# Side-chain substitutions in a nanobody against a DUF4258 protein

The target was a bacterial DUF4258 domain-containing protein, possibly a single domain of it. Its site spanned a helix, several strands and the adjoining loops.

Target sequence: MFFGSLQVLSLFQSCEWYILLKDVMASVENGKVVEYYPEYPKGPCVLVLQKNREGNPIHVVWGIPKNAFSPAVLVTAYKPDPLIWSDDFMERRK

Starting nanobody: QVQLVESGGGSVQPGESLRLSCQASGRIDNFAIMAWYRQAPGKQRELVARIIARTYPEYGDSAWGRFTISRDNTRNTVYLQMTSLNVEDTAVYYCNGERLSYEGPPDFRDYWGRGTQVTVSS

Here is the predicted structure of the unmutated complex.
């Protein structure tokens, strides 16, 4: 009925914590997979570039379930930092 | 809904090479994992190779060192380059993709192609 184990955390206190759960869920199928983190402390996950209803970018970390019976886990979401990420938020700046 | 269509299968002799392609009917840059599986007659389907995110490959034991998986998100295509083929590689090869879905609880939904036959015989 409800989404699985869903945790939306603000990782950056100076960033707006107005990333709404509805915006994350509504944009997941239109996202672009950015990075893979096999050694993430909470388990393997992928970084996905999504957008809110206004078109603003969101980076969302989705946990990859270990078996087919477990739902995907929303690990965290944040606004990508343009000083760290390329203009399209798909590549880290060198 | 995305459809996956394999091509490039056929009959070859031992030692030869073959390149399989998997064309998606839509975008694949939202697929977390793209993969190739195979099933020989009388055997269970097995993982040949998968590519996680954009560039992270993993290979099954049977493919290690001989096969290379790649994905081209701009062409919505996944490739399997097979070299040093032998008779034990004879199987139907299936393209598979896992995409995060919204249509219920968030999950990684599987998509499968119909398969392409690879036959290695002298």
């Amino acid at each position: 009925m409800f989404f699985g184990s869903l945790q939306v955390l603000s990782l950056f206190q100076s960033c707006e914590w107005y990333i709404l759960l509805k915006d994350v869920m509504a944009s997941v199928e239109n996202g672009k997979v950015v990075e893979y983190y096999p050694e993430y402390p909470k388990g393997p996950c992928v970084l996905v570039l999504q957008k809110n209803r206004e078109g603003n970018p969101i980076h969302v970390v989705w946990g990859i379930p270990k078996n087919a019976f477990s739902p995907a886990v929303l690990v965290t979401a944040y606004k990508p930092d343009p000083l760290i990420w390329s203009d399209d938020f798909m590549e880290r700046r060198k | 809904q995305v459809q996956l269509v394999e091509s490039g299968g056929g009959s070859v002799q031992p030692g030869e090479s073959l390149r399989l392609s998997c064309q998606a009917s839509g975008r694949i840059d939202n697929f977390a994992i793209m993969a190739w599986y195979r099933q020989a007659p009388g055997k269970q389907r097995e993982l040949v190779a998968r590519i996680i995110a954009r560039t992270y490959p993993e290979y099954g034991d049977s493919a290690w060192g001989r096969f290379t998986i790649s994905r081209d998100n701009t062409r919505n295509t996944v490739y399997l380059q097979m070299t040093s083929l032998n008779v034990e590689d004879t199987a139907v090869y299936y393209c598979n993709g896992e995409r995060l879905s919204y249509e219920g609880p968030p999950d990684f939904r599987d998509y499968w192609g119909r398969g392409t036959q690879v036959t290695v015989s002298s």

Residues were numbered sequentially along each chain, without an antibody numbering scheme. Initially, the nanobody's CDR1 loop lay along target residues 29 to 33, CDR2 met the strand carrying target Tyr36, and CDR3 covered a largely nonpolar surface around target Trp62. All structures and binding effects were computed predictions, not measurements. Each mutant was compared with the parent, the best design up to that point.

## Contacts across the CDR loops

The first mutant, with glutamine in place of Asn30 and glycine in place of Tyr102, was predicted to diminish binding. Asn30 had hydrogen-bonded to the backbone of target Glu29, while Tyr102 had packed against target Met25, Val28 and Glu29. Losing the ring may have removed useful packing, but the mutant could not be placed reliably and neither substitution was isolated.

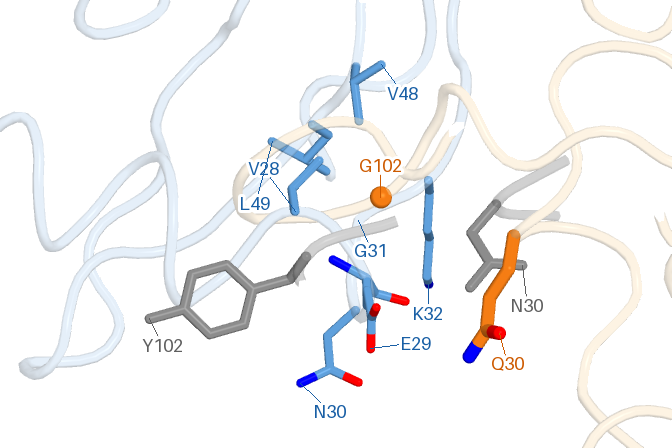
Glycine at 102 and glutamine at 30, overlaid on the parent's pose near target Val28, Glu29 and Asn30, with old side chains gray, new ones orange and target residues blue. Each close-up shows one of several predicted models, with close polar atoms joined by dashes; a bond that most other predictions lack is treated as absent in the text.

Arginine in place of Ser101 also lowered predicted binding. Serine had hydrogen-bonded to target Glu29. Although arginine can pair with glutamate, no dependable arrangement emerged, suggesting that a short hydrogen-bonding group suited this spot better.

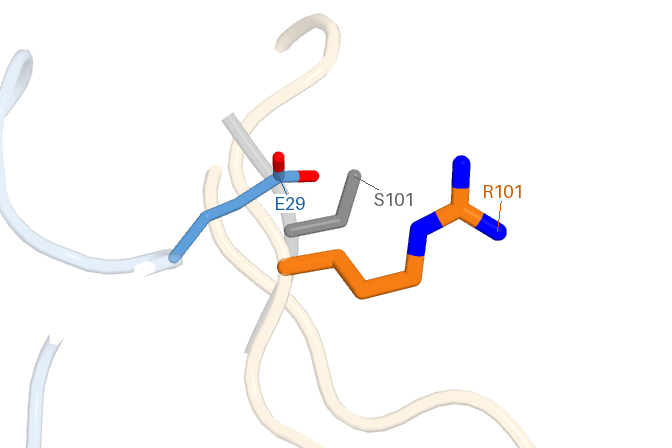
Arginine in place of Ser101, beside target Glu29.

Combining aspartate in place of Glu103 with tyrosine in place of Phe108 was expected to diminish binding. Aspartate retained a negative charge that had lain near target Glu29, and tyrosine added a hydroxyl to a ring that had packed on target Ile64, Pro65 and Ala72. With the pose uncertain, the cause remained open.

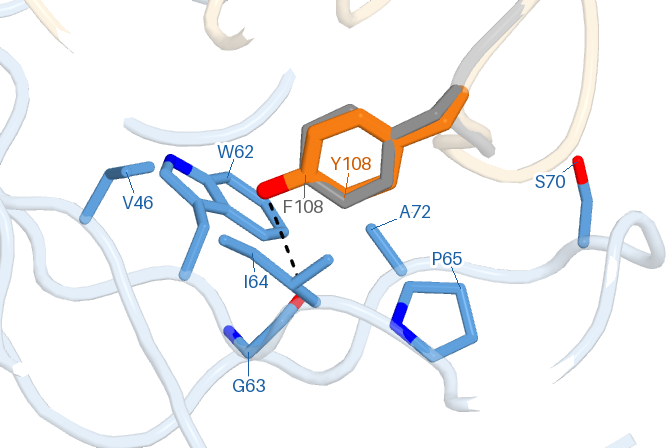
Tyrosine in place of Phe108, among target Ile64, Pro65 and Ala72.

Predicted binding fell with glycine in place of Tyr56 and leucine in place of Pro105. The tyrosine had rested on target Tyr36 and Pro38, whereas the proline had no steady contact. Lost packing or looser loops could explain why the complex was poorly defined.

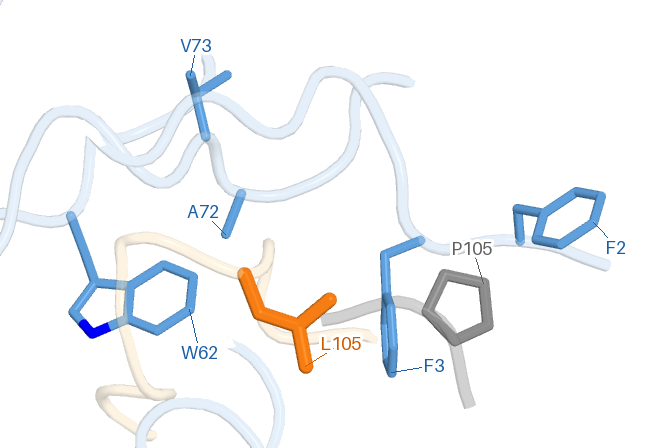
Leucine in place of Pro105, overlaid on the parent's pose near target Phe2, Phe3 and Trp62.

Isoleucine in place of Leu100 was predicted to diminish binding and left the pose unresolved. Leucine had fitted against target Val28 and Trp62. Since the two side chains are isomers, shape probably mattered here as well as hydrophobicity.

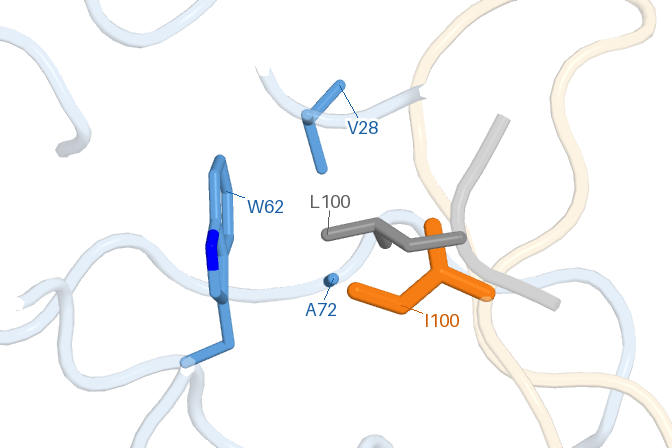
Isoleucine in place of Leu100, with target Val28, Trp62 and Ala72.

A mutant carrying lysine in place of Tyr56 and phenylalanine in place of Tyr102 showed weaker computed binding. It exchanged the ring on target Tyr36 for a flexible cation and removed a hydroxyl near the target helix. Either could have contributed, as no reliable complex was obtained.

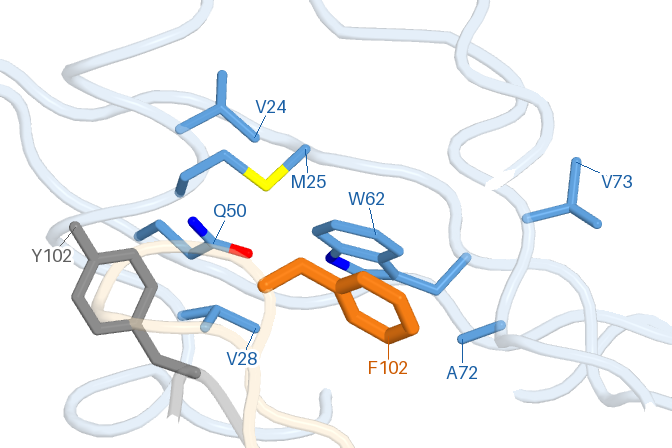
Phenylalanine in place of Tyr102, overlaid on the parent's pose near target Met25, Val28 and Trp62.

Asparagine in place of Asp29, together with glycine in place of Ser101, diminished predicted binding. Asp29 had packed on target Lys32 and made a backbone hydrogen bond with target Val33. The new pose was uncertain, but the pair removed both a charge complementary to that lysine and the hydroxyl that bonded to target Glu29.

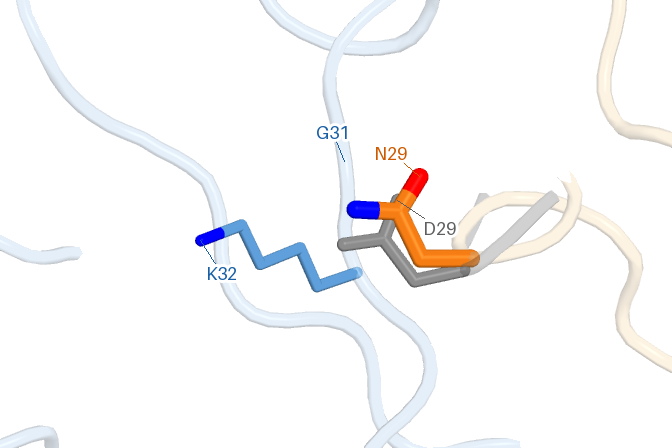
Asparagine in place of Asp29, beside target Gly31 and Lys32.

With glycine in place of Leu100 and tyrosine in place of Pro105, binding was again predicted to decline, and no convincing pose formed. Glycine could not supply leucine's packing on target Val28 and Trp62, although losing the proline's rigidity may also have counted.

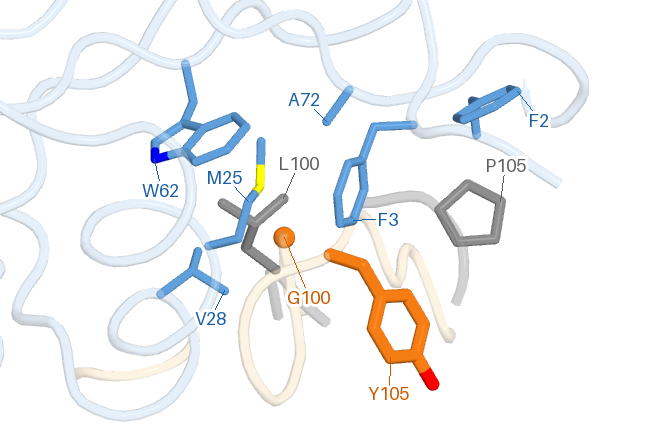
Glycine at 100 and tyrosine at 105, overlaid on the parent's pose near target Phe3, Val28 and Trp62.

## CDR3 and its surroundings

Threonine in place of Asp107 was predicted to boost binding greatly, and this mutant became the parent. Aspartate had only grazed target Ala72, and threonine lightly touched target Pro71 as well. Nearby, Pro105 gained packing on target Pro71 and Phe108 on target Val46. A neutral, branched residue may have helped the loop settle onto this nonpolar surface.

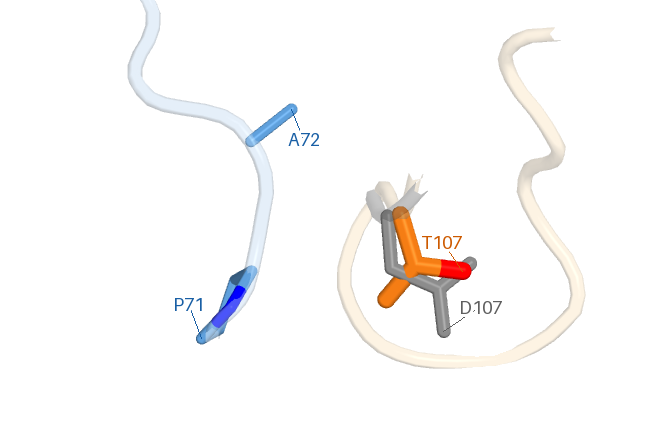
Threonine in place of Asp107, beside target Pro71 and Ala72.

Against this parent, glutamine in place of Tyr102 sharply diminished predicted binding. Tyrosine had packed on target Met25 and Val28 while its backbone hydrogen-bonded to target Glu29. The mutant had no settled pose, perhaps because a flexible amide could not reproduce the ring's fit.

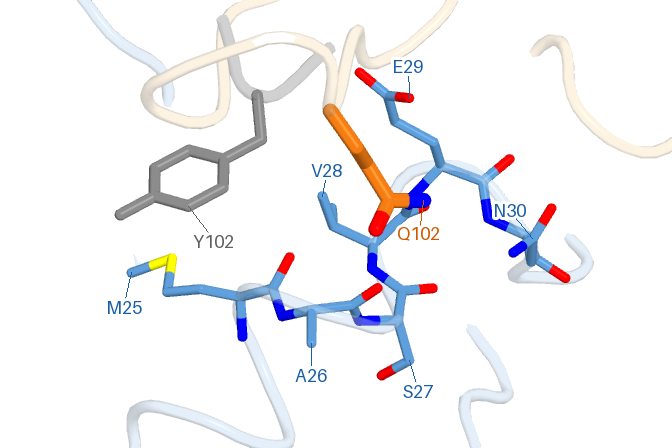
Glutamine in place of Tyr102, overlaid on the parent's pose near target Met25, Val28 and Glu29.

Tryptophan in place of Tyr102 likewise brought a large predicted loss and an unreliable complex. Aromatic character alone therefore seemed insufficient against the target helix, where tyrosine's particular shape may have mattered.

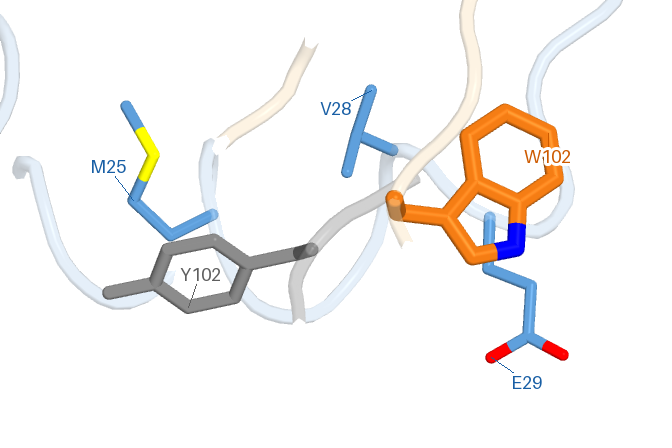
Tryptophan in place of Tyr102, with target Met25, Val28 and Glu29.

Leucine in place of Phe31 was predicted to diminish binding severely, leaving the pose in doubt. Phenylalanine had merely brushed target Val33, so direct contacts did not explain the result. It may instead have supported the shape of CDR1.

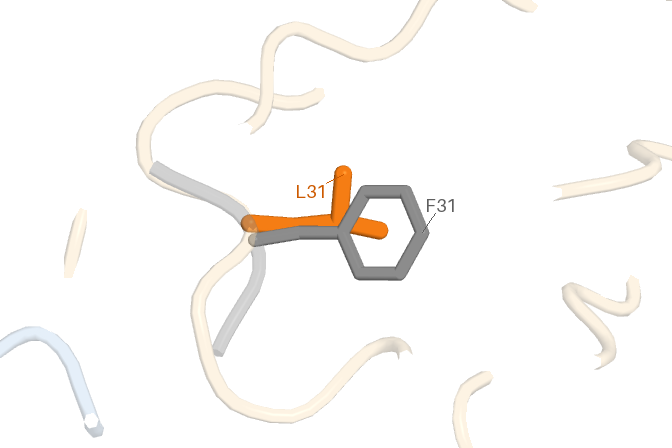
Leucine in place of Phe31, with no target residue close enough to be drawn.

Computed binding dropped steeply with isoleucine in place of Pro57 and phenylalanine in place of Tyr102. Pro57 had lacked a steady contact but may have braced CDR2, while position 102 lost its hydroxyl near target Met25 and Val28. The complex was uncertain, and the two effects could not be separated.

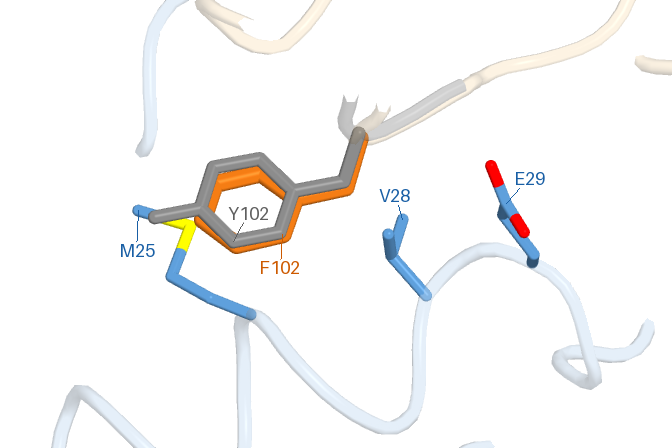
Phenylalanine in place of Tyr102, beside target Met25, Val28 and Glu29.

## The loop around target Pro65

Methionine in place of Glu98, with tryptophan in place of Phe108, was predicted to boost binding substantially, and both were carried forward. Glutamate had made no steady contact, whereas methionine packed on target Pro65 and Ala68. Tryptophan kept phenylalanine's contacts with target Pro65 and Ala72 but lost those with Val46 and Ile64. It also hydrogen-bonded to the backbone of target Gly63, presumably through its indole NH, and paired its own backbone with target Phe69 and Ser70.

Elsewhere, Glu103 no longer lay near the like charge of target Glu29, although Asp29 and Pro105 lost their packing. Added nonpolar contact and hydrogen bonding plausibly explained the gain, but neither substitution could be credited alone.

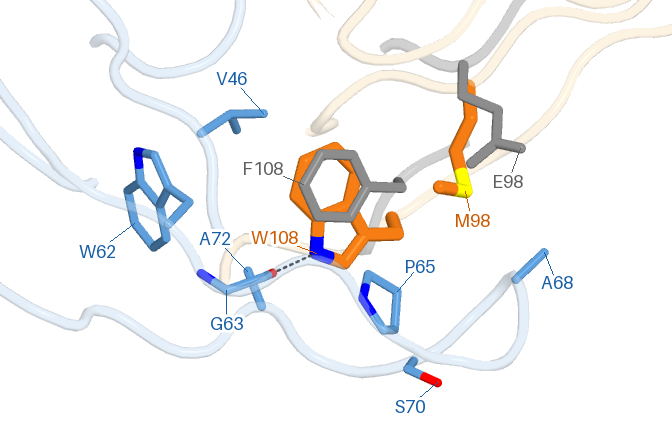
Tryptophan at 108 and methionine at 98, with target Gly63, Pro65, Ala68 and Ala72.

Valine in place of Pro106 and lysine in place of Arg109 boosted predicted binding further, giving the next parent. Valine preserved proline's packing on target Met25, Val28 and Trp62 and its backbone bond with target Ala72, and now packed on that alanine too. Thr107 shifted from target Phe69 to Ser70. Neither residue at 109 made steady contact, so valine was the likelier contributor, though it was not tested alone.

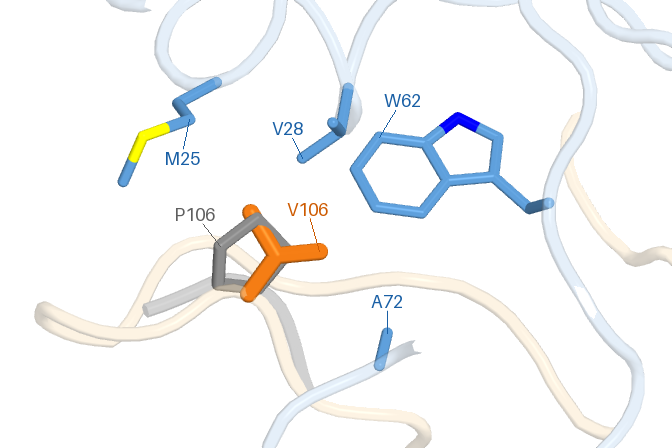
Valine in place of Pro106, among target Met25, Val28, Trp62 and Ala72.

## The alanines facing the target strands

Leucine in place of Ala53 was predicted to diminish binding markedly. It kept alanine's packing on target Glu35 and Tyr36 and reached target Val33, while Trp108 regained target Val46 and Ile64. However, neighbouring Arg54 lost its hydrogen bonds to the backbones of target Val34 and Met90. The extra bulk probably displaced this polar anchor.

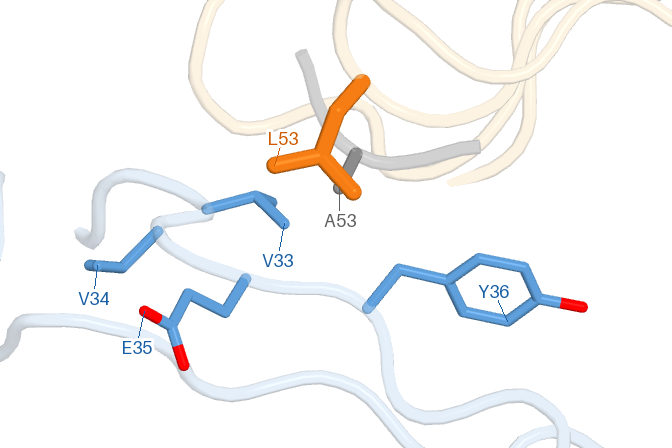
Leucine in place of Ala53, against target Val33, Glu35 and Tyr36.

Lysine in place of Ala32, with glycine in place of Ser101, produced a large fall in predicted binding. Lysine abandoned alanine's packing on target Val46 and hydrogen-bonded to the backbones of target Glu29 and Gly31, while glycine lost serine's bond to target Glu29. Despite new contacts elsewhere, Arg27 lost its hold on target Asn30 and Gly31, and Asp29 its backbone bond with target Val33. The long side chain may have pushed CDR1 aside, though its effect was not isolated.

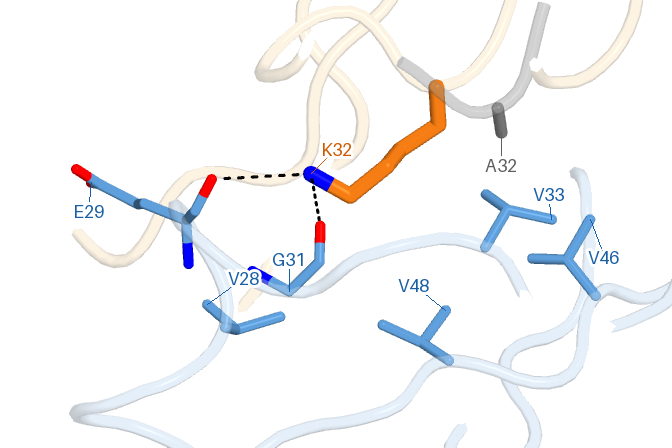
Lysine in place of Ala32, near target Glu29, Gly31, Val33 and Val46.

## The resulting complex

The best design carried Met98, Val106, Thr107, Trp108 and Lys109. Its interface was modelled with confidence, and it was predicted to bind far better than the starting nanobody.

Final nanobody: QVQLVESGGGSVQPGESLRLSCQASGRIDNFAIMAWYRQAPGKQRELVARIIARTYPEYGDSAWGRFTISRDNTRNTVYLQMTSLNVEDTAVYYCNGMRLSYEGPVTWKDYWGRGTQVTVSS

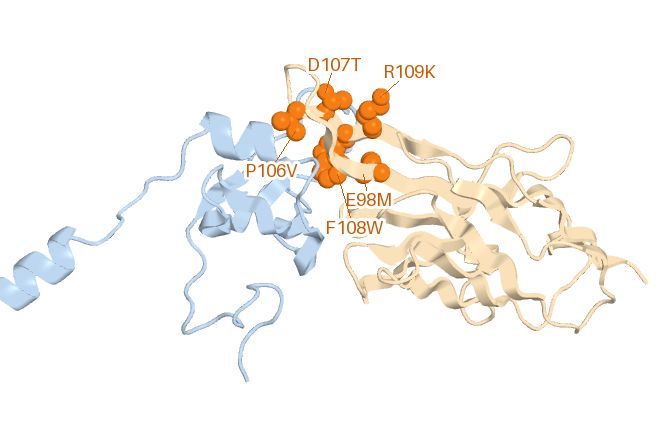
The final complex, with the target pale blue, the nanobody pale orange and side chains differing from the start as orange spheres.

## What the target favored

The predictions favored closely fitted nonpolar side chains in CDR3: Leu100 and Val106 against target Val28 and Trp62, and Met98 with Trp108 around target Pro65 and Phe69. Trp108 also hydrogen-bonded to the target backbone. Neutral Thr107, the only improvement isolated in a single mutant, ultimately hydrogen-bonded to target Ser70. Tyr102 suited the target helix, with the short, polar Ser101 beside target Glu29.

In the other loops, the predictions favored keeping Phe31, an aromatic Tyr56 against target Tyr36, and small residues at 32 and 53. These alanines appeared to leave room for CDR1's hydrogen bonds and for Arg54, which bonded to the target backbone and formed a salt bridge with target Glu91. The changes to avoid were added bulk at 32, 53 or 101, acidic residues at 107 and possibly 98, and even conservative replacements of Phe31, Leu100 or Tyr102.